Q: What chemical problem does this site pose?

A: The target, an iron-sulfur cluster biosynthesis family protein from an unclassified Lactococcus, sets oily and aromatic helical side chains beside charged loops. An antibody Fv must cover the former while accommodating the latter. All structures and outcomes here are computed, not measured.

Q: The target sequence is: MRRKNMSITFDEKVSKKIMEMKSDIPTEIVLDIDHTLYDGKELIRQDCCGVTRYRIVLTNKNAIPPVFDTKIESNIGDVFFQKWALMYLDPQIKIRQNGTLIEIAGNGELIAPNIELVDFRK

The starting Fv is: VH: DVQLVESGGGLVQPGGSRKLSCSASGFALKDDYMHWVRQAPEKGLEWVAYIGTVRDITYYADTVKGRFTISRDDPKNTLFLQMTSLRSEDTAMYYCVRDWLDDDNEFVPFWGQGTTLTVSS VL: DIVMTQATSSVPVTPGESVSISCRSSKSLVILYGDNLFYWFLQRPGQSPQLLIYRASKRFSGVPDRFSGSGSGTAFTLTISRLEAEDVGVYYCMQDTQFPVTFGAGTKLELK

In silico complex, binder last:
């Protein structure tokens, strides 16, 4: 009946991409479902179907809006997201490279087949 | 079979301290998201505090931040609210709330019975 | 903070009538896939709150079908058809899209 502790695992290829992007800049990692995070630039919102609504956003420390009100442990640090996003995720999720695409996978299912990795730091 | 039983309320003087307890049964407390919510006499509901499942992530209402600490003891399956620097406006019924992500991935809150704290001279 | 507004604090009611209770949020409560993370609770005298409606329109298990929720975004309505005497109490709306979790001030249903 009870879900296990929540965690996110970035595979080796995605981890390297993120760590290279971070360098020495203090950085927060956000799983931005529904593209509600922005850096002051206007977002181009995706269509309603949800397939491209997930993304991983690198942002400056202390730049996370209050709507990203929970965090979950990953192998490369805490990941912030909206608590309600847990309704659409599995307890153990993997963010992994599949060919040229980055995907989110759960327990035997694909949650999102093609997500963006974006850098909102400046 | 799920049950939440709060205790530890009662009369406390302003500036005092009190630790509320919430005993959980029918589920493992460590696997769920837990809140304290309070209700002053003849008033509405006010969320107080949250504790998550990972690394004891916590959040607090501004009205209690710095004075209250939410915690849990996983072996005893018990949630706590440590309160210090109590004020008369902290007088309320305190509810423990299980913010449960069920097998259908729905957040369906489950409330305990409450324990009353009175802060008065 | 998201402000939840129940404009009506008290409604005198008679068993058998239909009653609607409104709640508005200061921000849209729409989340992924058009879902609304919005709840209705009933608190009967001397009891803890009990869940009636989740996701704005879904009845919780064991809640009679005379209770129905509707609305989306920033405006929500709970409708009780064929009200029964046991339905008196205080109805609260709540949002859980972000911290702090916030409630409406409540709407009390009282028998005339």
């Amino acid at each position: 009946m009870r879900r296990k502790n929540m965690s996110i695992t970035f595979d080796e290829k995605v981890s390297k991409k993120i760590m290279e992007m971070k360098s020495d800049i203090p950085t927060e990692i956000v799983l931005d479902i529904d593209h509600t995070l922005y850096d002051g630039k206007e977002l181009i919102r995706q269509d309603c179907c949800g397939v491209t609504r997930y993304r991983i956003v690198l942002t400056n420390k202390n730049a996370i809006p209050p709507v990203f009100d929970t965090k979950i442990e990953s192998n490369i640090g805490d990941v912030f997201f909206q608590k309600w996003a847990l309704m659409y995720l599995d307890p153990q999720i993997k963010i992994r490279q599949n060919g040229t695409l980055i995907e989110i996978a759960g327990n035997g299912e694909l949650i999102a087949p093609n997500i963006e990795l974006v850098d909102f730091r400046k | 079979d799920v049950q939440l039983v709060e205790s530890g309320g009662g009369l406390v003087q302003p500036g005092g301290s009190r630790k509320l307890s919430c005993s959980a049964s029918g589920f493992a407390l460590k696997d769920d998201y837990m809140h304290w919510v309070r209700q002053a006499p003849e008033k509405g509901l006010e969320w107080v505090a949250y504790i998550g499942t990972v690394r004891d992530i916590t959040y607090y209402a501004d009205t209690v931040k710095g004075r209250f600490t939410i915690s849990r003891d996983d072996p005893k399956n018990t949630l706590f609210l440590q309160m210090t620097s109590l004020r008369s406006e902290d007088t309320a019924m305190y509810y423990c709330v299980r913010d449960w992500l069920d097998d259908d991935n729905e957040f369906v809150p489950f409330w305990g019975q409450g324990t009353t704290l009175t802060v008065s001279s | 903070d998201i402000v939840m507004t129940q404009a009506t604090s008290s409604v005198p009611v008679t068993p058998g009538e239909s009653v609607s209770i409104s709640c508005r949020s200061s921000k849209s409560l729409v989340i992924l896939y058009g879902d609304n993370l919005f709840y209705w609770f009933l608190q009967r005298p001397g009891q803890s709150p009990q869940l009636l409606i989740y996701r704005a329109s879904k009845r919780f298990s064991g809640v009679p079908d005379r209770f129905s929720g509707s609305g989306s975004g920033t405006a929500f309505t709970l409708t009780i058809s064929r009200l029964e005497a046991e339905d008196v109490g205080v109805y609260y709306c709540m949002q859980d899209t972000q911290f702090p979790v916030t409630f409406g001030a409540g709407t009390k249903l009282e028998l005339k």

How are residues named?

A: Numbering is sequential along each chain. HC and LC mark the binder's heavy and light chains; unlabelled residues are the target's.

Q: The first trial is HC Asn105Gly + LC Leu32Val. The asparagine hydrogen-bonds to Arg3 and touches Met87; the leucine meets Ile33, Arg53, Trp84 and Tyr88. Does predicted affinity go up or down?

A: Up, and both replacements enter the running best. The glycine only grazes the target, while the valine meets Asp34, Thr52, Trp84 and Tyr88. The binder shifts, letting HC Tyr33 and HC Thr53 hydrogen-bond to Arg3. Smaller side chains may permit better seating.

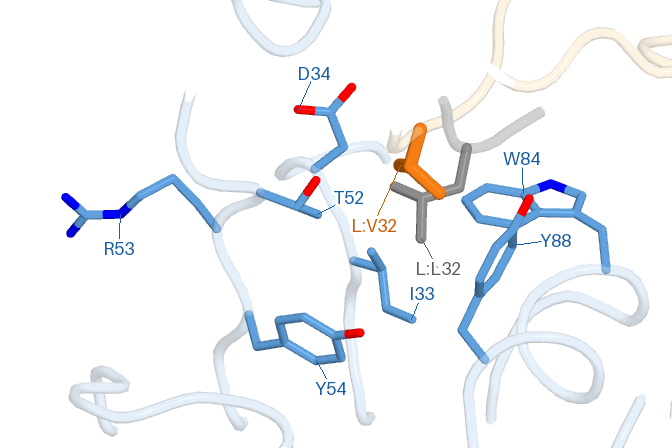
LC Leu32Val near Thr52, Trp84 and Tyr88, with the old side chain gray, the new orange and target residues blue. The close-ups each come from a single predicted structure, whose polar contacts are dashed; a bond that most other predictions lack is treated as absent in the text.

Q: HC Val54 lies against Asp69, Thr70, Lys71 and Phe80, and LC Asp35 hydrogen-bonds to Tyr88. After HC Val54Tyr + LC Asp35Val, is modelled binding more or less avid?

A: Less avid, by prediction. The tyrosine retains only Lys71 and Phe80, and the new valine cannot hydrogen-bond to Tyr88. Either loss could matter.

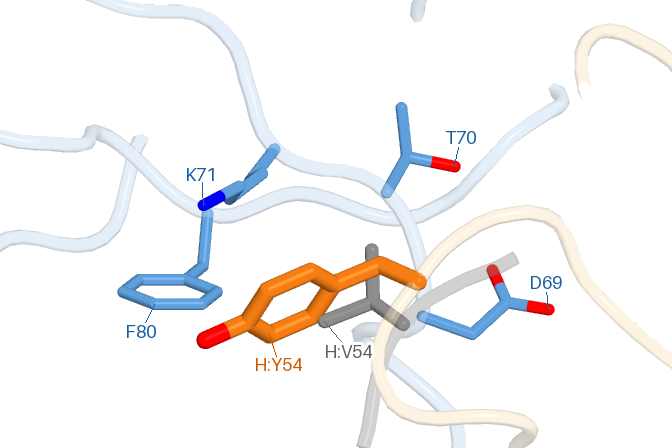
HC Val54Tyr beside Asp69, Thr70, Lys71 and Phe80.

Q: HC Tyr33 hydrogen-bonds to Arg3 and Thr70, LC Tyr33 to Tyr54. Is HC Tyr33Phe + LC Tyr33His predicted to bind weaker than the running best, or stronger?

A: Weaker, by prediction. Both rings still touch the target, but those hydrogen bonds vanish, suggesting the hydroxyls contribute.

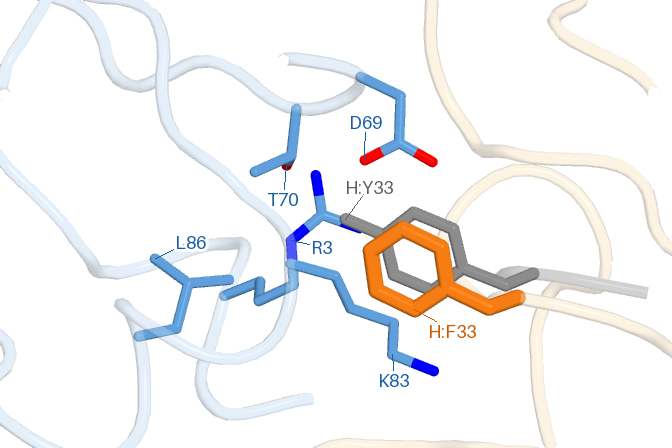
HC Tyr33Phe with Arg3, Thr70 and Lys83.

Q: HC Asp102 grazes Arg2, and LC Ile31 rests on Trp84 and Tyr88. Is HC Asp102Gln + LC Ile31Val predicted to bind less well?

A: Yes, weaker binding is predicted. The glutamine just brushes Met87, the valine misses Tyr88, and the binder moves, losing hydrogen bonds to Arg3. Valine may be too short to span both rings.

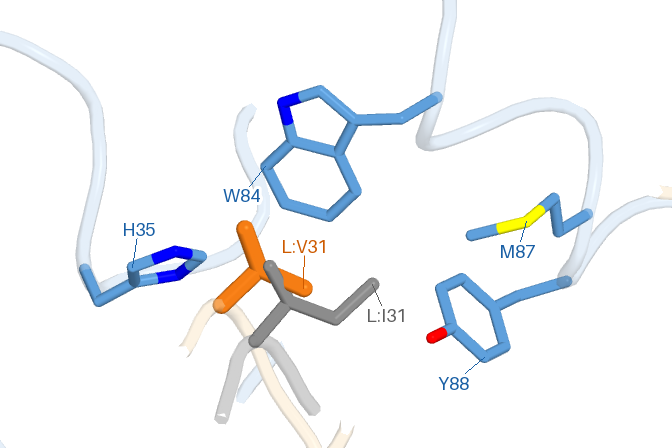
LC Ile31Val by Trp84 and Tyr88.

Q: HC Val54Glu + LC Ile31Trp revisits the valine by Thr70 and the isoleucine on Trp84 and Tyr88. Does that push computed affinity up or down?

A: Down, the predictions say. The tryptophan adds Ala85, and the glutamate forms a salt bridge with Lys71 but gives up Asp69, Thr70 and Phe80. The bridge perhaps cannot repay that packing.

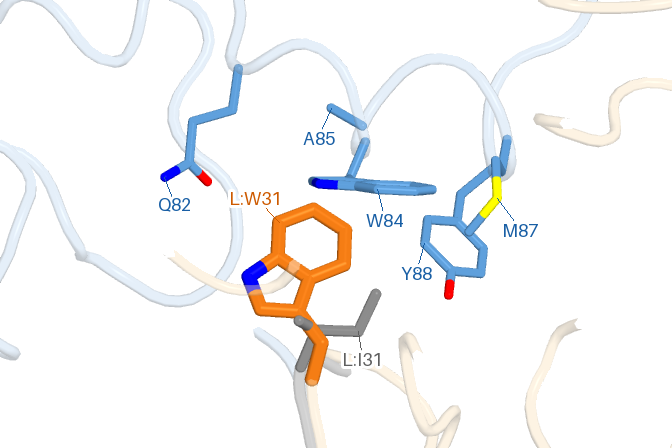
LC Ile31Trp alongside Trp84, Ala85 and Tyr88.

Q: HC Tyr50 hydrogen-bonds to Asp69, and LC Asp96 pairs with Lys83. After HC Tyr50Trp + LC Asp96Asn, is modelled binding more or less avid?

A: Far less avid, by prediction, and no reliable complex emerges. Losing the hydroxyl or adding bulk near Asp69 could be responsible, but the second replacement clouds the issue.

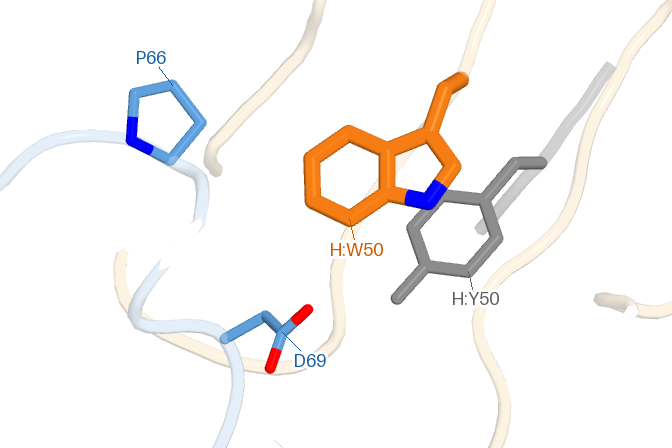
HC Tyr50Trp near Pro66 and Asp69.

Q: HC Gly105 skims Arg2 and Met87, while LC Asp35 both hydrogen-bonds to and rests against Tyr88. Is HC Gly105Ala + LC Asp35Asn expected to bind weaker or stronger?

A: Weaker, the modelling suggests. The alanine hardly touches Met87. The asparagine keeps the hydrogen bond, but it and LC Ile31 stop packing against Tyr88, which may be the cost.

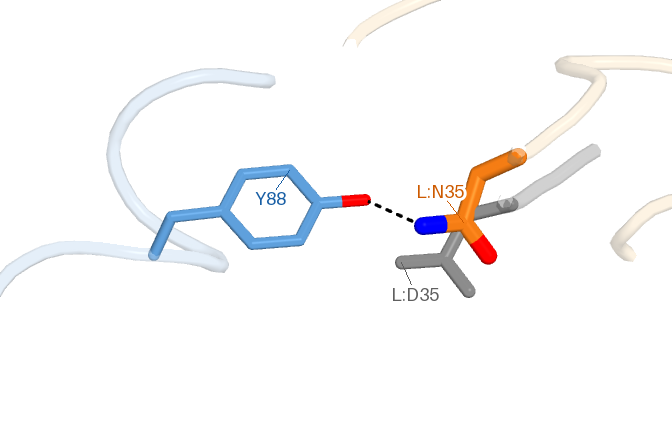
LC Asp35Asn next to Tyr88.

Q: HC Leu101 touches Arg2 and Leu86; HC Phe107 covers Lys83, Trp84, Leu86 and Met87. Is poorer binding expected from HC Leu101Tyr + HC Phe107Glu?

A: Yes, that is the prediction. The tyrosine finds Arg3 and Met87, but the glutamate makes no lasting contact. A carboxylate is probably a poor cover for this largely oily surface.

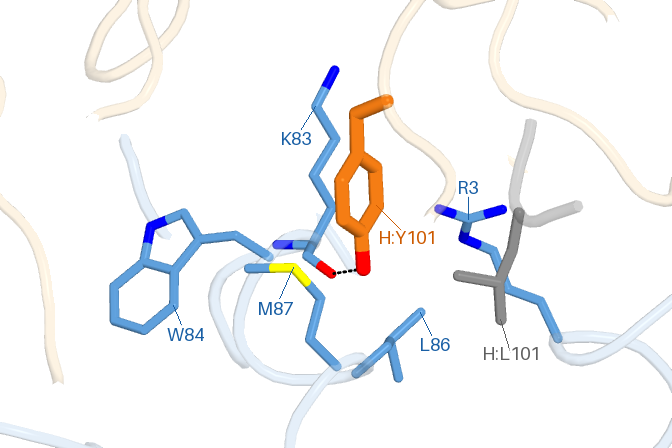
HC Leu101Tyr near Arg3, Leu86 and Met87, with the old binder overlaid on the new pose.

Q: HC Tyr33 bonds to Arg3 and Thr70, and LC Leu37 lies on Trp84 and Met87. Does HC Tyr33His + LC Leu37Gly send predicted affinity up or down?

A: Sharply down, with no dependable binding arrangement. Removing a hydroxyl and a hydrophobic side chain together plausibly weakens two parts of the interface.

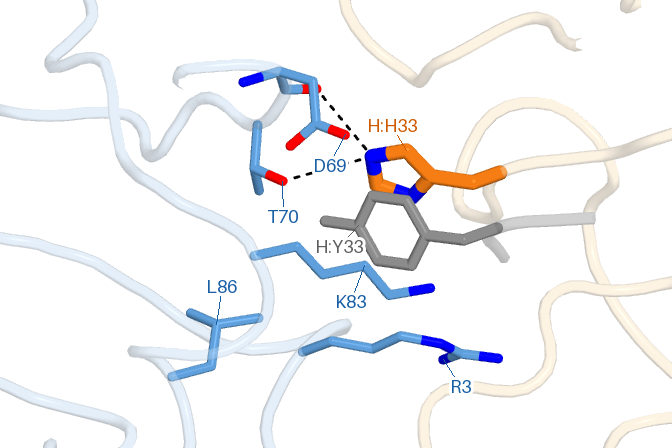
HC Tyr33His near Arg3, Thr70 and Lys83.

Q: HC Gly52 brushes Asp69, and HC Arg98 has no stable contact. After HC Gly52Ala + HC Arg98Gln, is modelled binding more or less avid?

A: More avid, as computed, so both are carried forward. The alanine settles against Asp69 and the glutamine grazes Arg2. HC Asp32 and HC Trp100 now engage Arg2, and HC Leu101 bonds backbone to backbone with Arg3, which HC Tyr33 and HC Thr53 release. The methyl may fill a gap, and shedding a positive charge may let Arg2 approach.

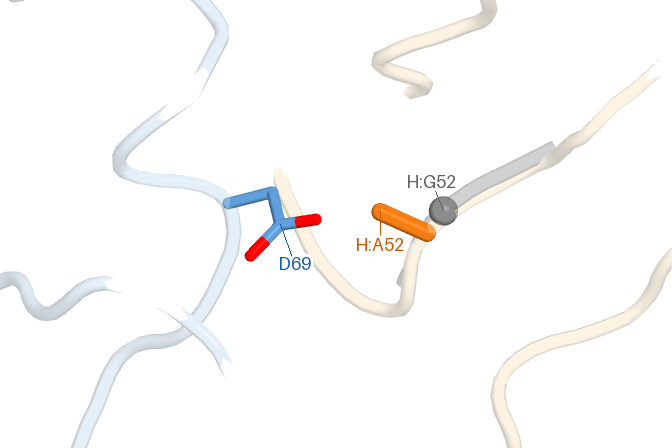
HC Gly52Ala beside Asp69.

Q: HC Gly105 lightly touches Arg3 and Met87, and LC Asp96 pairs with Lys83. Is HC Gly105Trp + LC Asp96Trp expected to bind weaker or stronger?

A: Weaker, according to the predictions. HC Trp105 reaches Lys4, Met6, Met87 and Pro91, and LC Trp96 leans on Lys83. However, backbone bonds to Met1 and Arg3 disappear, so bulk may be displacing the heavy chain's third loop.

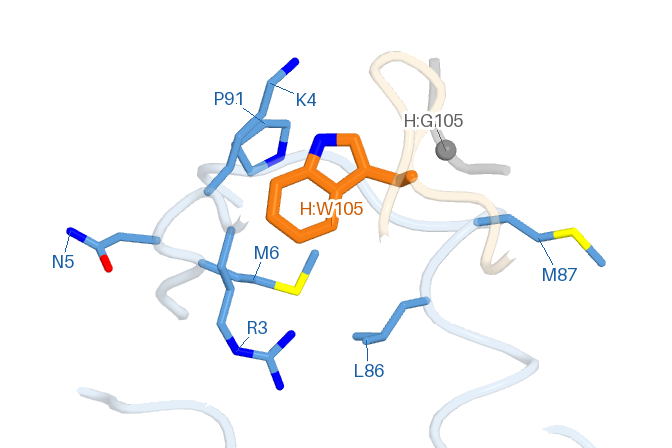
HC Gly105Trp among Lys4, Met6, Met87 and Pro91.

Q: HC Asp32 forms a salt bridge with Arg2, and HC Leu101 contacts Arg3 and Leu86. Is HC Asp32Arg + HC Leu101Val predicted to bind less well?

A: Yes, much weaker binding is predicted. The binder shifts, leaving the arginine grazing Met1 and the valine on Lys83. Repulsion from Arg2 is a plausible contributor.

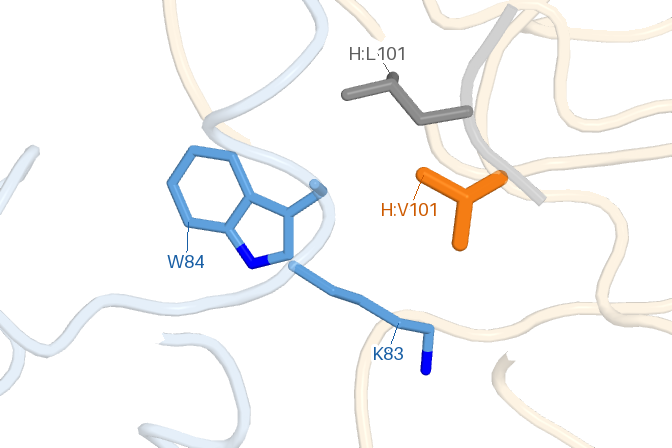
HC Leu101Val near Lys83 and Trp84, with the old binder overlaid on the new pose.

Q: HC Ile57 rests on Pro66 and Asp69, and LC Gly34 skims Asp47. Does HC Ile57Lys + LC Gly34Pro push predicted affinity up or down?

A: Down. The lysine keeps only Asp69, without a salt bridge, and the proline has no persistent contact. Neighbouring LC Tyr33 loses Thr52 and Tyr88, perhaps because proline constrains the loop.

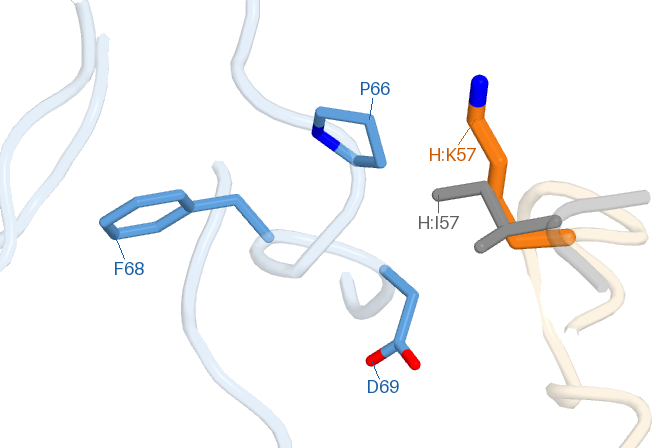
HC Ile57Lys by Pro66 and Asp69.

Q: HC Pro109 makes no regular contact, and LC Asp96 still pairs with Lys83. After HC Pro109Met + LC Asp96Trp, is computed binding more or less avid?

A: More avid, by prediction, and both join the running best. The tryptophan lies against Lys83 and Trp84, and LC Arg55 gains Met87. Packing may compensate for the salt bridge. But this tryptophan also appears in the lower-ranked HC Gly105Trp variant, and the methionine, though without steady contact, could act indirectly, so neither earns sole credit.

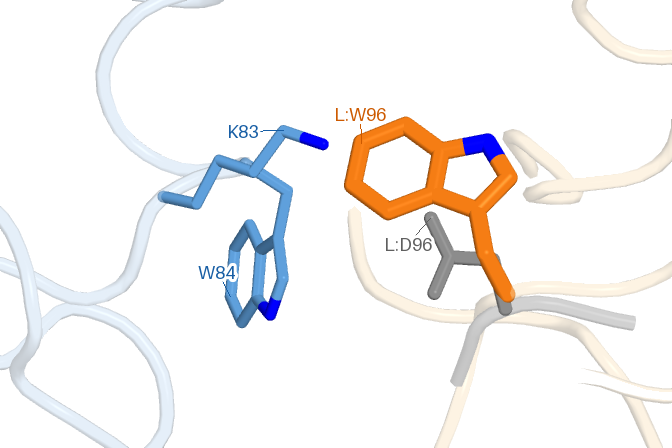
LC Asp96Trp with Lys83 and Trp84.

Q: Neither HC Arg55 nor LC Ser28 consistently touches the target. Is HC Arg55Glu + LC Ser28Ala predicted to bind weaker or stronger?

A: Much weaker, in the modelling. The alanine stays clear and the glutamate pairs with Lys71, but the binder shifts, losing contacts with Val67, Trp84 and Met87. The new attraction may pull it out of place.

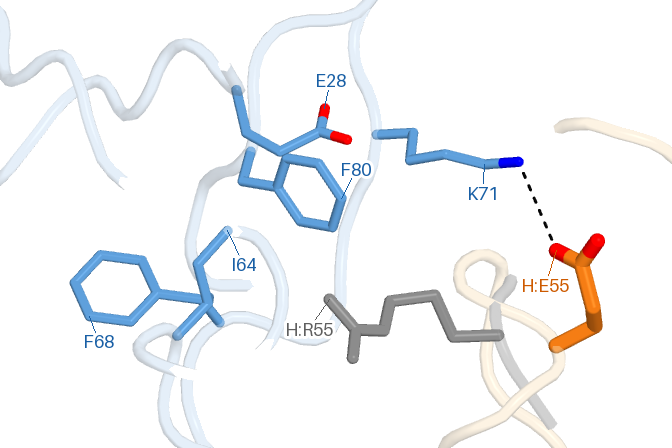
HC Arg55Glu near Lys71 and Phe80.

Q: HC Arg55Phe + HC Leu101Gln changes that same arginine and the leucine on Arg3 and Leu86. Is poorer binding expected?

A: Yes, far poorer binding is predicted. The phenylalanine meets Lys71, and the glutamine trades the leucine's contacts for Met87. Contacts with Pro66, Val67 and Thr70 also go, so the arginine may support its loop indirectly.

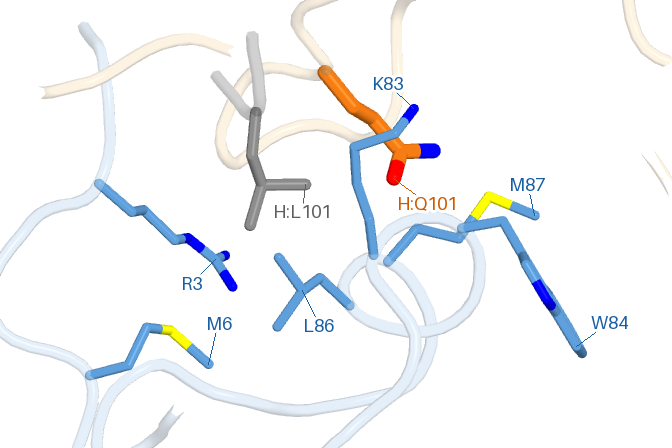
HC Leu101Gln near Arg3, Leu86 and Met87.

Q: HC Asp99 pairs with Lys83, and HC Glu106 brushes Met87. Does HC Asp99Trp + HC Glu106Trp move predicted affinity up or down?

A: Far down. HC Trp99 finds no stable partner, and HC Trp106 takes up Met87 while HC Phe107 loses Leu86 and Met87. Crowding and removal of Lys83's remaining salt bridge probably both hurt.

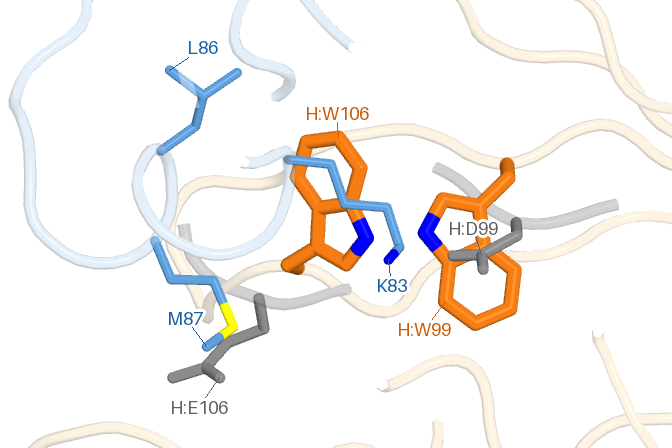
HC Asp99Trp and HC Glu106Trp near Lys83, Leu86 and Met87.

Q: Which design comes out best overall?

A: The one carrying HC Gly52Ala + HC Arg98Gln + HC Asn105Gly + HC Pro109Met + LC Leu32Val + LC Asp96Trp. Its predicted binding is far better than the start's, with moderate confidence in the interface.

Its sequence is: VH: DVQLVESGGGLVQPGGSRKLSCSASGFALKDDYMHWVRQAPEKGLEWVAYIATVRDITYYADTVKGRFTISRDDPKNTLFLQMTSLRSEDTAMYYCVQDWLDDDGEFVMFWGQGTTLTVSS VL: DIVMTQATSSVPVTPGESVSISCRSSKSLVIVYGDNLFYWFLQRPGQSPQLLIYRASKRFSGVPDRFSGSGSGTAFTLTISRLEAEDVGVYYCMQWTQFPVTFGAGTKLELK

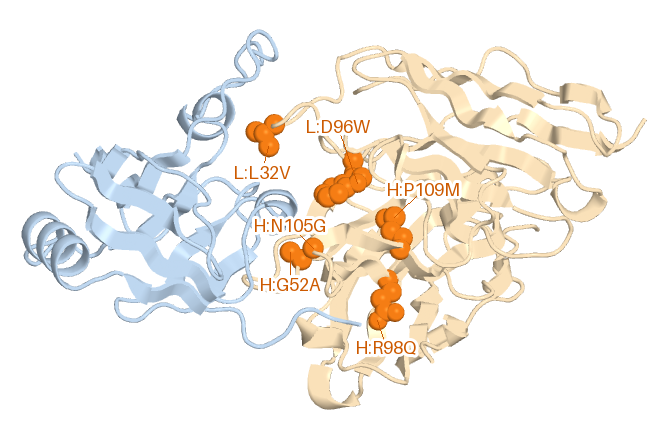
The final complex, target pale blue and binder pale orange, with side chains differing from the start as orange spheres.

Q: What does this target want from a binder?

A: Since replacements come in pairs, individual preferences are inferences. The predictions favor hydrophobic cover for Lys83, Trp84, Leu86, Met87 and Tyr88, supplied by HC Leu101, HC Phe107, LC Ile31, LC Val32, LC Leu37 and LC Trp96. They favor carboxylates at HC 99 for Lys83, HC 32 for Arg2 and LC 35 for Tyr88.

Along Pro66 to Lys71, they favor aliphatic HC Ala52, HC Val54 and HC Ile57, with hydrogen-bonding tyrosines at HC 33, 50 and 59. LC Tyr33 does likewise for Tyr54. Glycine at HC 105 seems to leave room for backbone pairing with Met1 and Arg3.

They argue against positive charge near Arg2, bulk at HC 99, 105 or 106, replacing HC Arg55, and sacrificing established packing for a salt bridge to Lys71.